A glutamate on a helix, with an arginine beside it, marks the site studied here on 2-amino-4-hydroxy-6-hydroxymethyldihydropteridine pyrophosphokinase from Thioclava. Nearby lie an exposed strand edge and a loop bearing a proline and a leucine. The binder is a 69-residue minibinder. All structures and binding outcomes here are computed, not measured.

Target sequence: MDTNYLVAFGANLPSQFGSPRTTLCAAIERLEQLGFSLVAASRFWSTPAVPEGSGPDFVNACCKMRSSLQPRDALAQLHGVEEEFGRVREGRWSARVVDIDLIASEDRVLPDRESFLRWKNLPPEAQQRDAPTDLILPHPRLQDRAFVLIPLAEIAPLWRHPITGDSVMEMLAALPEAEKNPISPL

Starting binder: MSEEEDRRYLRILTEYISRKGVRPIPAEAMPMKSMQLIIIDDTVYVRYGDWVYPVPYELYEEFLDEKFR

Computed backbone of the complex, before any changes:
Amino acid sequence: MDTNYLVAFGANLPSQFGSPRTTLCAAIERLEQLGFSLVAASRFWSTPAVPEGSGPDFVNACCKMRSSLQPRDALAQLHGVEEEFGRVREGRWSARVVDIDLIASEDRVLPDRESFLRWKNLPPEAQQRDAPTDLILPHPRLQDRAFVLIPLAEIAPLWRHPITGDSVMEMLAALPEAEKNPISPL
Amino acid sequence: MSEEEDRRYLRILTEYISRKGVRPIPAEAMPMKSMQLIIIDDTVYVRYGDWVYPVPYELYEEFLDEKFR
């Protein structure tokens, strides 16, 4: 049984594939080679790094991708592509050149509503420090990220957060304009 | 049910853009494989059934603003 996944992509460093934009294209193609079917793709968007001056601008995009994999196995494939793309030639150093985030598996809440709410309500530094033992879906920070919501609105405007009931458009409208204004289409 | 939701979304979208004069082309003229929607440059390509609708991006924005804002 195939499942629709919402997947967010980001890159701000060059790779063996070239520019960040070209790196995202390659990552999407790699996922297709691994058995994901591309159902919808947003434009690429330019997002300044935060905090200001911390790095090059990001290129962000979202896709709807269909797969027969269960969510944990789908996440493992996404992480596998991240690792593959970050592999250092000649062994000098490694850098993460692409971020691939699993945003949603249709309207599923994983591992369960109570566990999801605990993770969603953690402060951001605790989320970064504390690694979950289970997959958390939907992504617990998606509602706070303009660089996810803007491209996501292009491809999945009807998707509603299964916990809050908010649509992508409603979540985007709730964000401060200052967080959205710097993000522009490429 | 997500397939049903996608079909409903595409139906609403294609009805809207057809009222605005967008003429579809046969799907075999622009193969999209499994893709329902892809945005290339300033055009949103939407597959619905055996047809592909080449929607100007600004019209797509109007649709989103009218239906979901």

In the starting model, the binder's first strand pairs with the target's strand at Val39 and Ala41, while two binder helices reach the surrounding surface. Mutations always refer to the binder. Each variant is made from, and compared with, the best design so far, called the parent.

Q: Would ordering Y57E give me a better binder than I have now?

A: No, a far worse one is predicted, so the starting design stays. Tyr57, on the binder's second helix, hydrogen bonds to target Arg43 and Glu154 and rests against both. With glutamate there, the binder cannot be placed reliably. An acid might seem a good partner for the arginine, but it gives up the ring's broad surface and probably brings negative charge too near the target's glutamate.

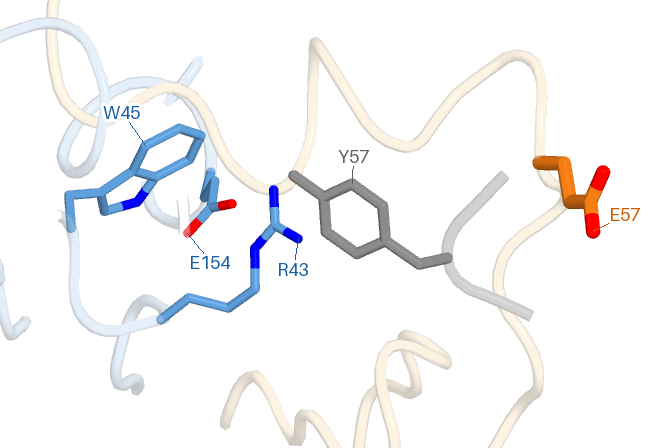
Y57E laid onto the parent's pose, with the old side chain in gray, the new in orange, and target Arg43, Trp45 and Glu154 in blue. Here and below, any dashes link polar atoms that lie close in one sampled model; the text counts only contacts that most of the models share.

Q: Where does the I17V variant stand relative to the parent?

A: Ahead in predicted binding, and it becomes the parent. Position 17, on the binder's first helix, makes no lasting target contact as either isoleucine or the smaller valine. Elsewhere, binder Asp6 loses its hydrogen bond to target Asn4. The contacts do not explain the gain.

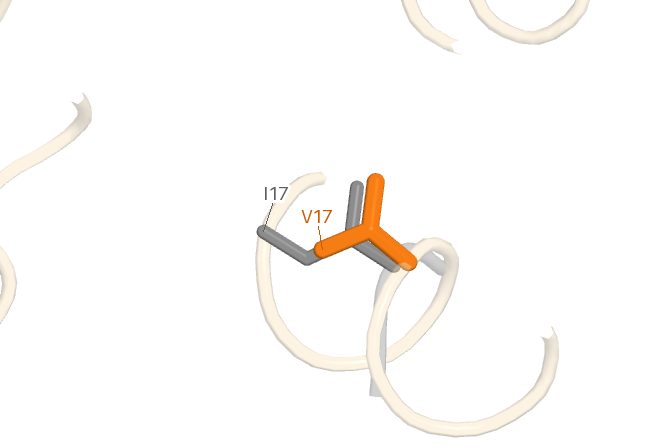
I17V, with no target residue near enough to draw.

Q: Is binding increased, decreased or unchanged by L37F+I39H?

A: Greatly decreased, by prediction, and the pair is dropped. Both positions lie on the binder's first strand. Leu37 makes backbone hydrogen bonds with target Val39 and Ala41, while Ile39 pairs with target Ala41 and leans on Arg43 and Glu154. The variant has no dependable bound structure. Two rings may fit poorly where aliphatic side chains sat, though their separate effects are unknown.

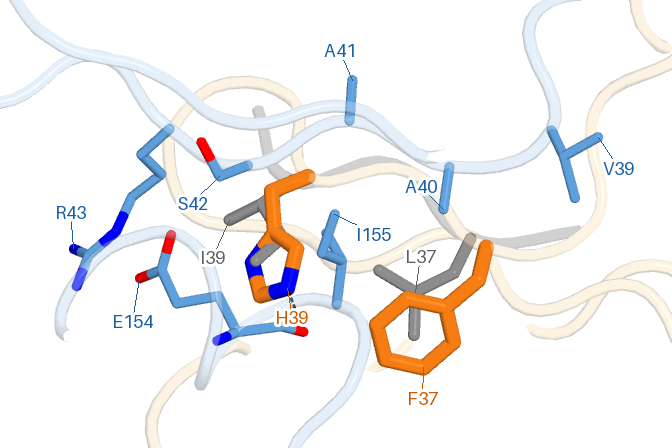
L37F+I39H, with target Val39 through Arg43, Glu154 and Ile155.

Q: Is it correct to say that Y9D outperforms the parent?

A: No, it is predicted to underperform, so tyrosine stays. From the binder's first helix, Tyr9 covers target Pro157 and Leu158, whereas aspartate reaches only the leucine. Binder Asp6 regains its bond to target Asn4, but a short, charged side chain at position 9 seems a poor match for this nonpolar loop.

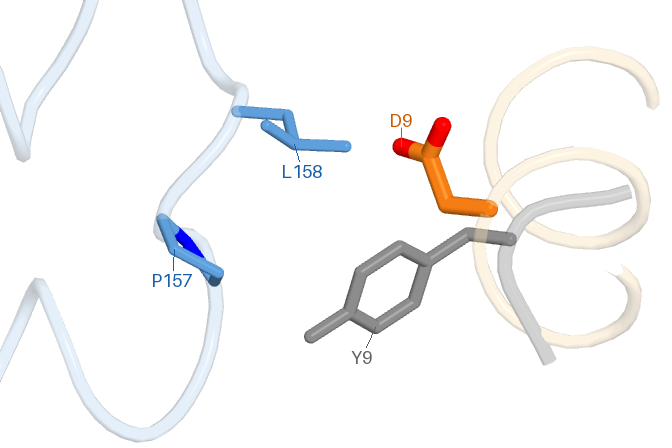
Y9D beside target Pro157 and Leu158.

Q: Would you expect I38A to help this binder engage the target?

A: No, predicted engagement seems unaffected, and the parent is kept. At this position on the binder's first strand, isoleucine and alanine both merely graze target Ala41. Binder Met35 adds a contact with target Ala40. The larger side chain apparently contributes little in this parent.

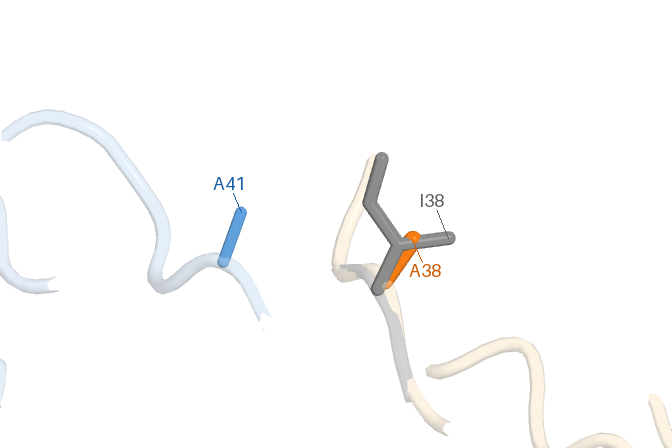
I38A beside target Ala41.

Q: Might E3F be expected to bind the target more poorly?

A: No, computed binding is similar, and the mutation is not retained. Glu3, on the binder's first helix, forms a salt bridge with target Arg66. Phenylalanine instead lies against target Asp2, Asn4 and Arg66, and binder Asp6 recovers its bond to target Asn4. The new contacts may roughly repay the lost charge pair.

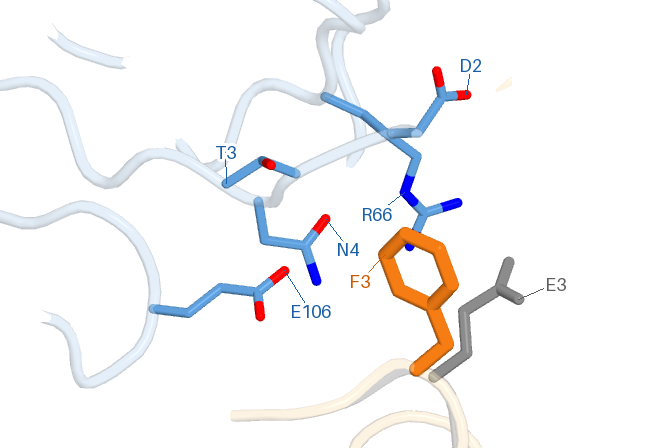
E3F among target Asp2, Thr3, Asn4, Arg66 and Glu106.

Q: Would ordering Y9W+L37V get me a better binder?

A: No, a worse one is predicted, and neither mutation is kept. Tryptophan at binder position 9 meets target Pro157 and Leu158 as tyrosine does, and valine at 37 preserves the backbone bonds to target Val39 and Ala41. With the same partners before and after, the contacts offer no explanation. The bulkier ring or the shorter strand side chain might fit less snugly.

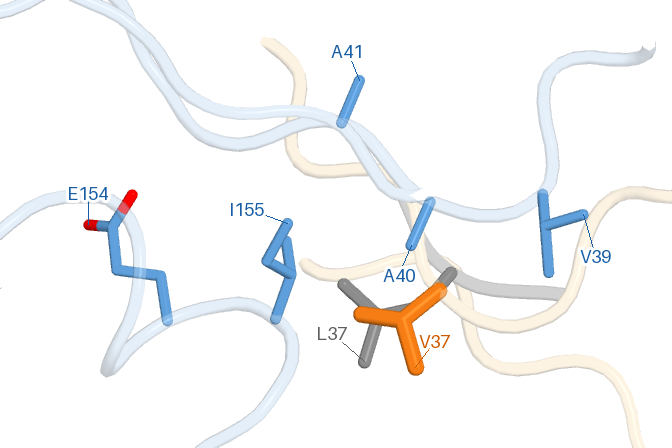
The L37V mutation, with target Val39, Ala40, Ala41, Glu154 and Ile155.

Q: Could you tell me where Y57L+F68L stands against the parent?

A: Behind it in modelled binding, so the parent remains. Both mutations are on the binder's second helix. Leu57 still touches target Arg43 but lacks tyrosine's two hydrogen bonds and its packing against Glu154. Leu68 keeps target Pro157 and Leu158 but loses Met169. Binder Glu61 gains a salt bridge to target Arg43, while binder Tyr60 stops resting on target Glu154. A looser hold on that glutamate is a plausible cause, although this variant cannot separate the two mutations.

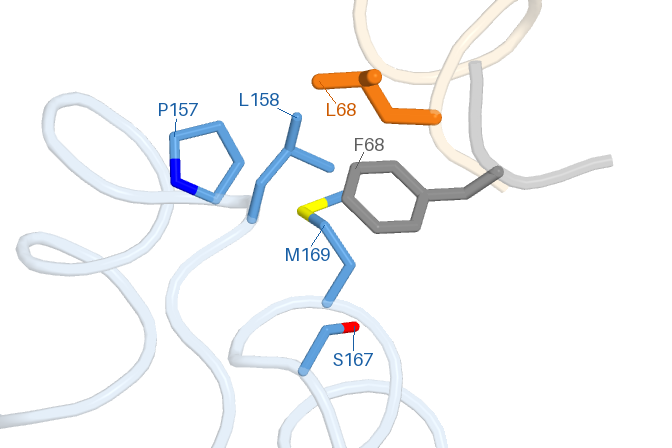
The F68L mutation, with target Pro157, Leu158, Ser167 and Met169.

Q: How would you classify the effect of D41T on binding?

A: Predicted binding is decreased, and aspartate stays. This binder loop position only brushes target Arg43 with either side chain, so direct contacts do not account for the loss. A negative charge near the arginine may help at a distance, since charges attract without touching.

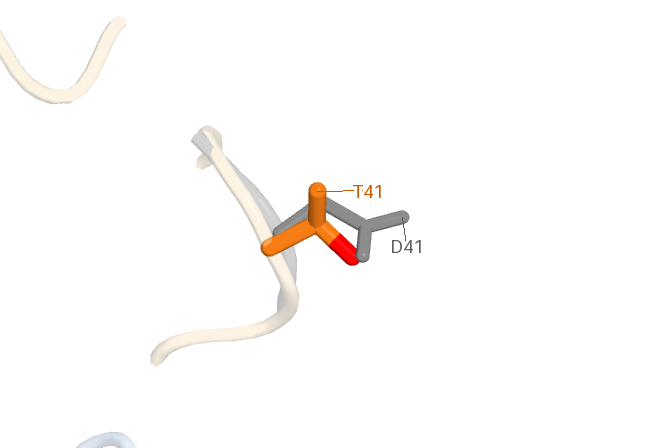
D41T, with no target residue within drawing range.

Q: Is it fair to say that M35G outperforms the parent?

A: Yes, it is predicted to, and it is the new parent. Met35, on the binder's first strand, lies against target Leu38 and Val39, while glycine hardly reaches Val39. Binder Ser34 and Gln36 lose their hydrogen bonds to that target strand, and binder Tyr60 loses its packing against target Glu154.

On the binder's first helix, however, Glu3 now packs against target Arg66, and Asp6 gains a salt bridge to that arginine and a hydrogen bond to target Asn4. Small, flexible glycine may let the binder settle differently, trading contacts at the start of the strand for contacts along the helix.

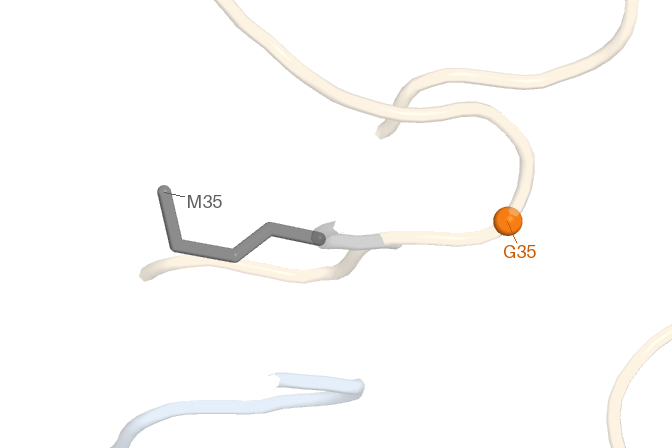
M35G, with the old binder laid onto the new pose and no target residue close enough to show.

Q: Should I expect P54L to help the binder engage?

A: No, modelled engagement is about the same, so the parent is unchanged. Position 54 is on the binder's third strand, where neither proline nor leucine keeps up any contact with the target.

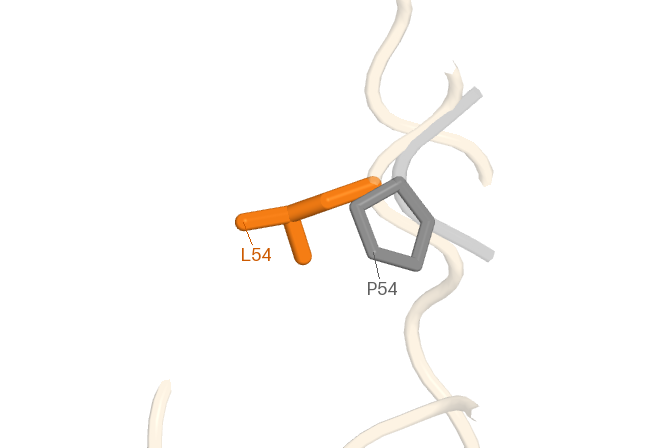
P54L, with no target residue near enough to appear.

Q: Might S34D+P54L bind more poorly than the parent?

A: No, it is expected to bind better, and both mutations pass into the parent. Neither binder loop position 34 nor strand position 54 holds a persistent target contact before or after, so the contacts leave the gain unexplained. Because P54L alone is neutral in the same parent, S34D is the likely contributor, by itself or together with the leucine.

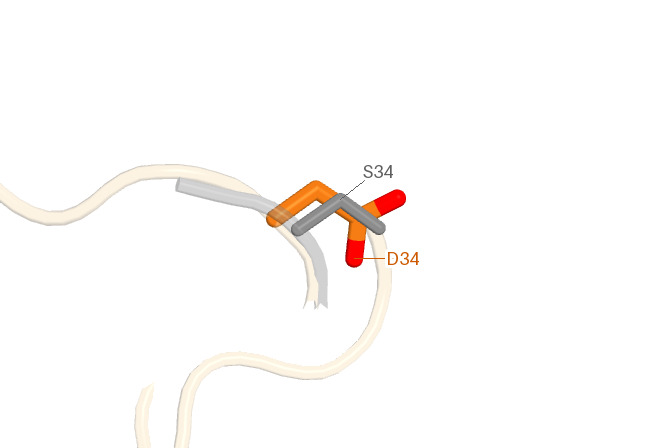
The S34D mutation, with no target residue in drawing range.

Q: Would ordering F68L on its own give me a better binder?

A: No, an equivalent one is predicted, and phenylalanine stays. Near the end of the binder's second helix, either side chain covers target Pro157 and Leu158, so nonpolar bulk seems sufficient without a ring. This points to Y57L as the likelier cause of the Y57L+F68L loss, though the parent has since changed.

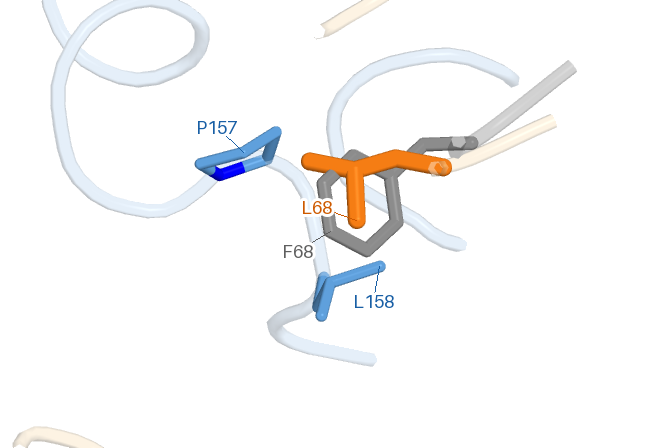
F68L beside target Pro157 and Leu158.

Q: Where does I39T+F68Y stand relative to the parent?

A: Far behind in predicted binding, and it is set aside. Binder Thr39 keeps the backbone pairing with target Ala41 and adds another hydrogen bond to that backbone, but its packing shifts from target Arg43 and Glu154 to Ser42 and Arg43. Binder Tyr68 still covers target Pro157 and Leu158, now bonds to their backbone, and reaches Met169. Binder Tyr60 again rests on target Glu154.

Extra hydrogen bonds need not help, because a hydroxyl must give up water to make them. That cost, or the loss of isoleucine's nonpolar bulk, may explain the result, but neither mutation is tested alone.

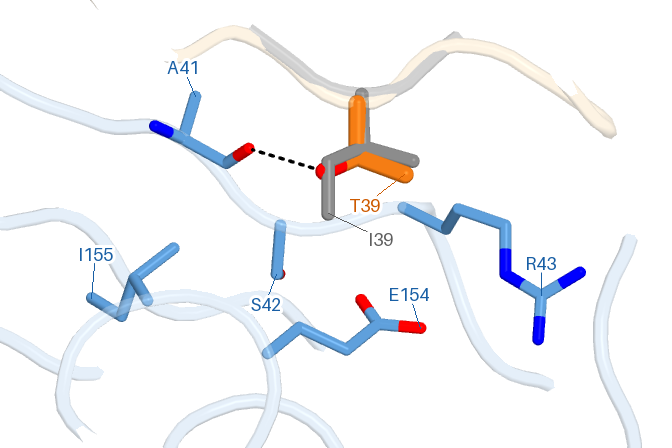
The I39T mutation, with target Ala41, Ser42, Arg43, Glu154 and Ile155.

Q: Does R69M leave binding increased, decreased or unchanged?

A: Essentially unchanged, as computed, and arginine stays. The binder's last residue has no stable target contact in either form, which may be why removing its charge matters so little.

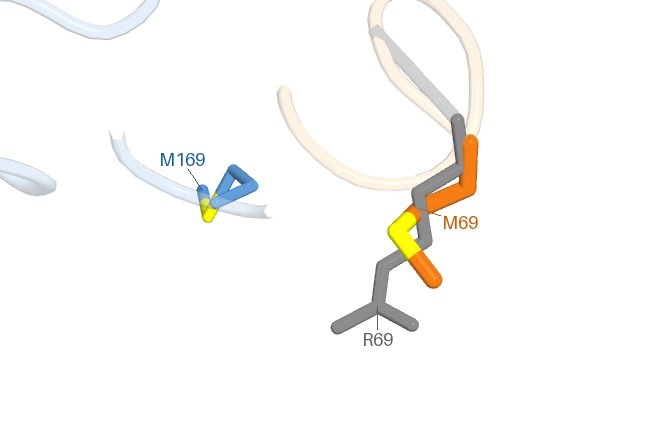
R69M near target Met169.

The best design overall carries I17V+S34D+M35G+P54L and is predicted to bind far better than the start, with a confidently modelled interface.

Final binder: MSEEEDRRYLRILTEYVSRKGVRPIPAEAMPMKDGQLIIIDDTVYVRYGDWVYLVPYELYEEFLDEKFR

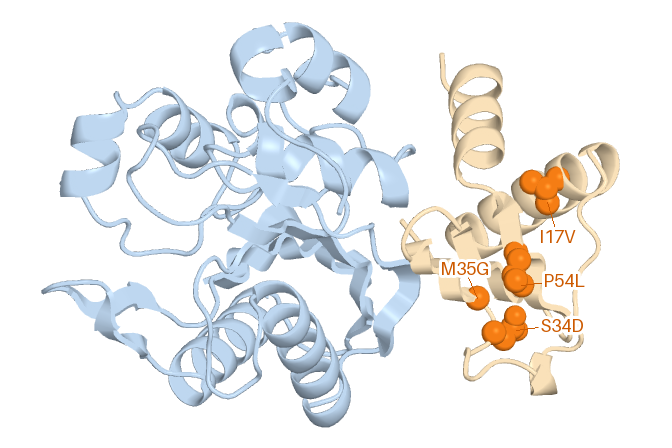
The final complex, with the target in pale blue, the binder in pale orange, and side chains that differ from the start as orange spheres.

The predictions favor a binder strand that pairs with target Val39 and Ala41, with aliphatic leucine at binder position 37 and isoleucine at 39. They favor tyrosine at 57, offering both a ring and a hydroxyl to target Arg43 and Glu154. Over the target's Pro157 and Leu158 loop, they favor largely nonpolar cover from binder Tyr9, Leu64 (not varied here), and phenylalanine or leucine at 68. Binder Asp6, also unvaried, supplies an acid for target Lys64 and Arg66, and Asp41 pairs with target Arg21 in the final model. Valine at 17, aspartate at 34 alongside leucine at 54, and glycine at 35 are preferred for less evident reasons.

The predictions argue against acids at binder positions 9 and 57, threonine at 41, and the pairs Y9W+L37V and Y57L+F68L. Take particular care with binder Tyr57 and Ile39, the residues that meet both target Arg43 and Glu154, because every variant with a large predicted loss changes one of them.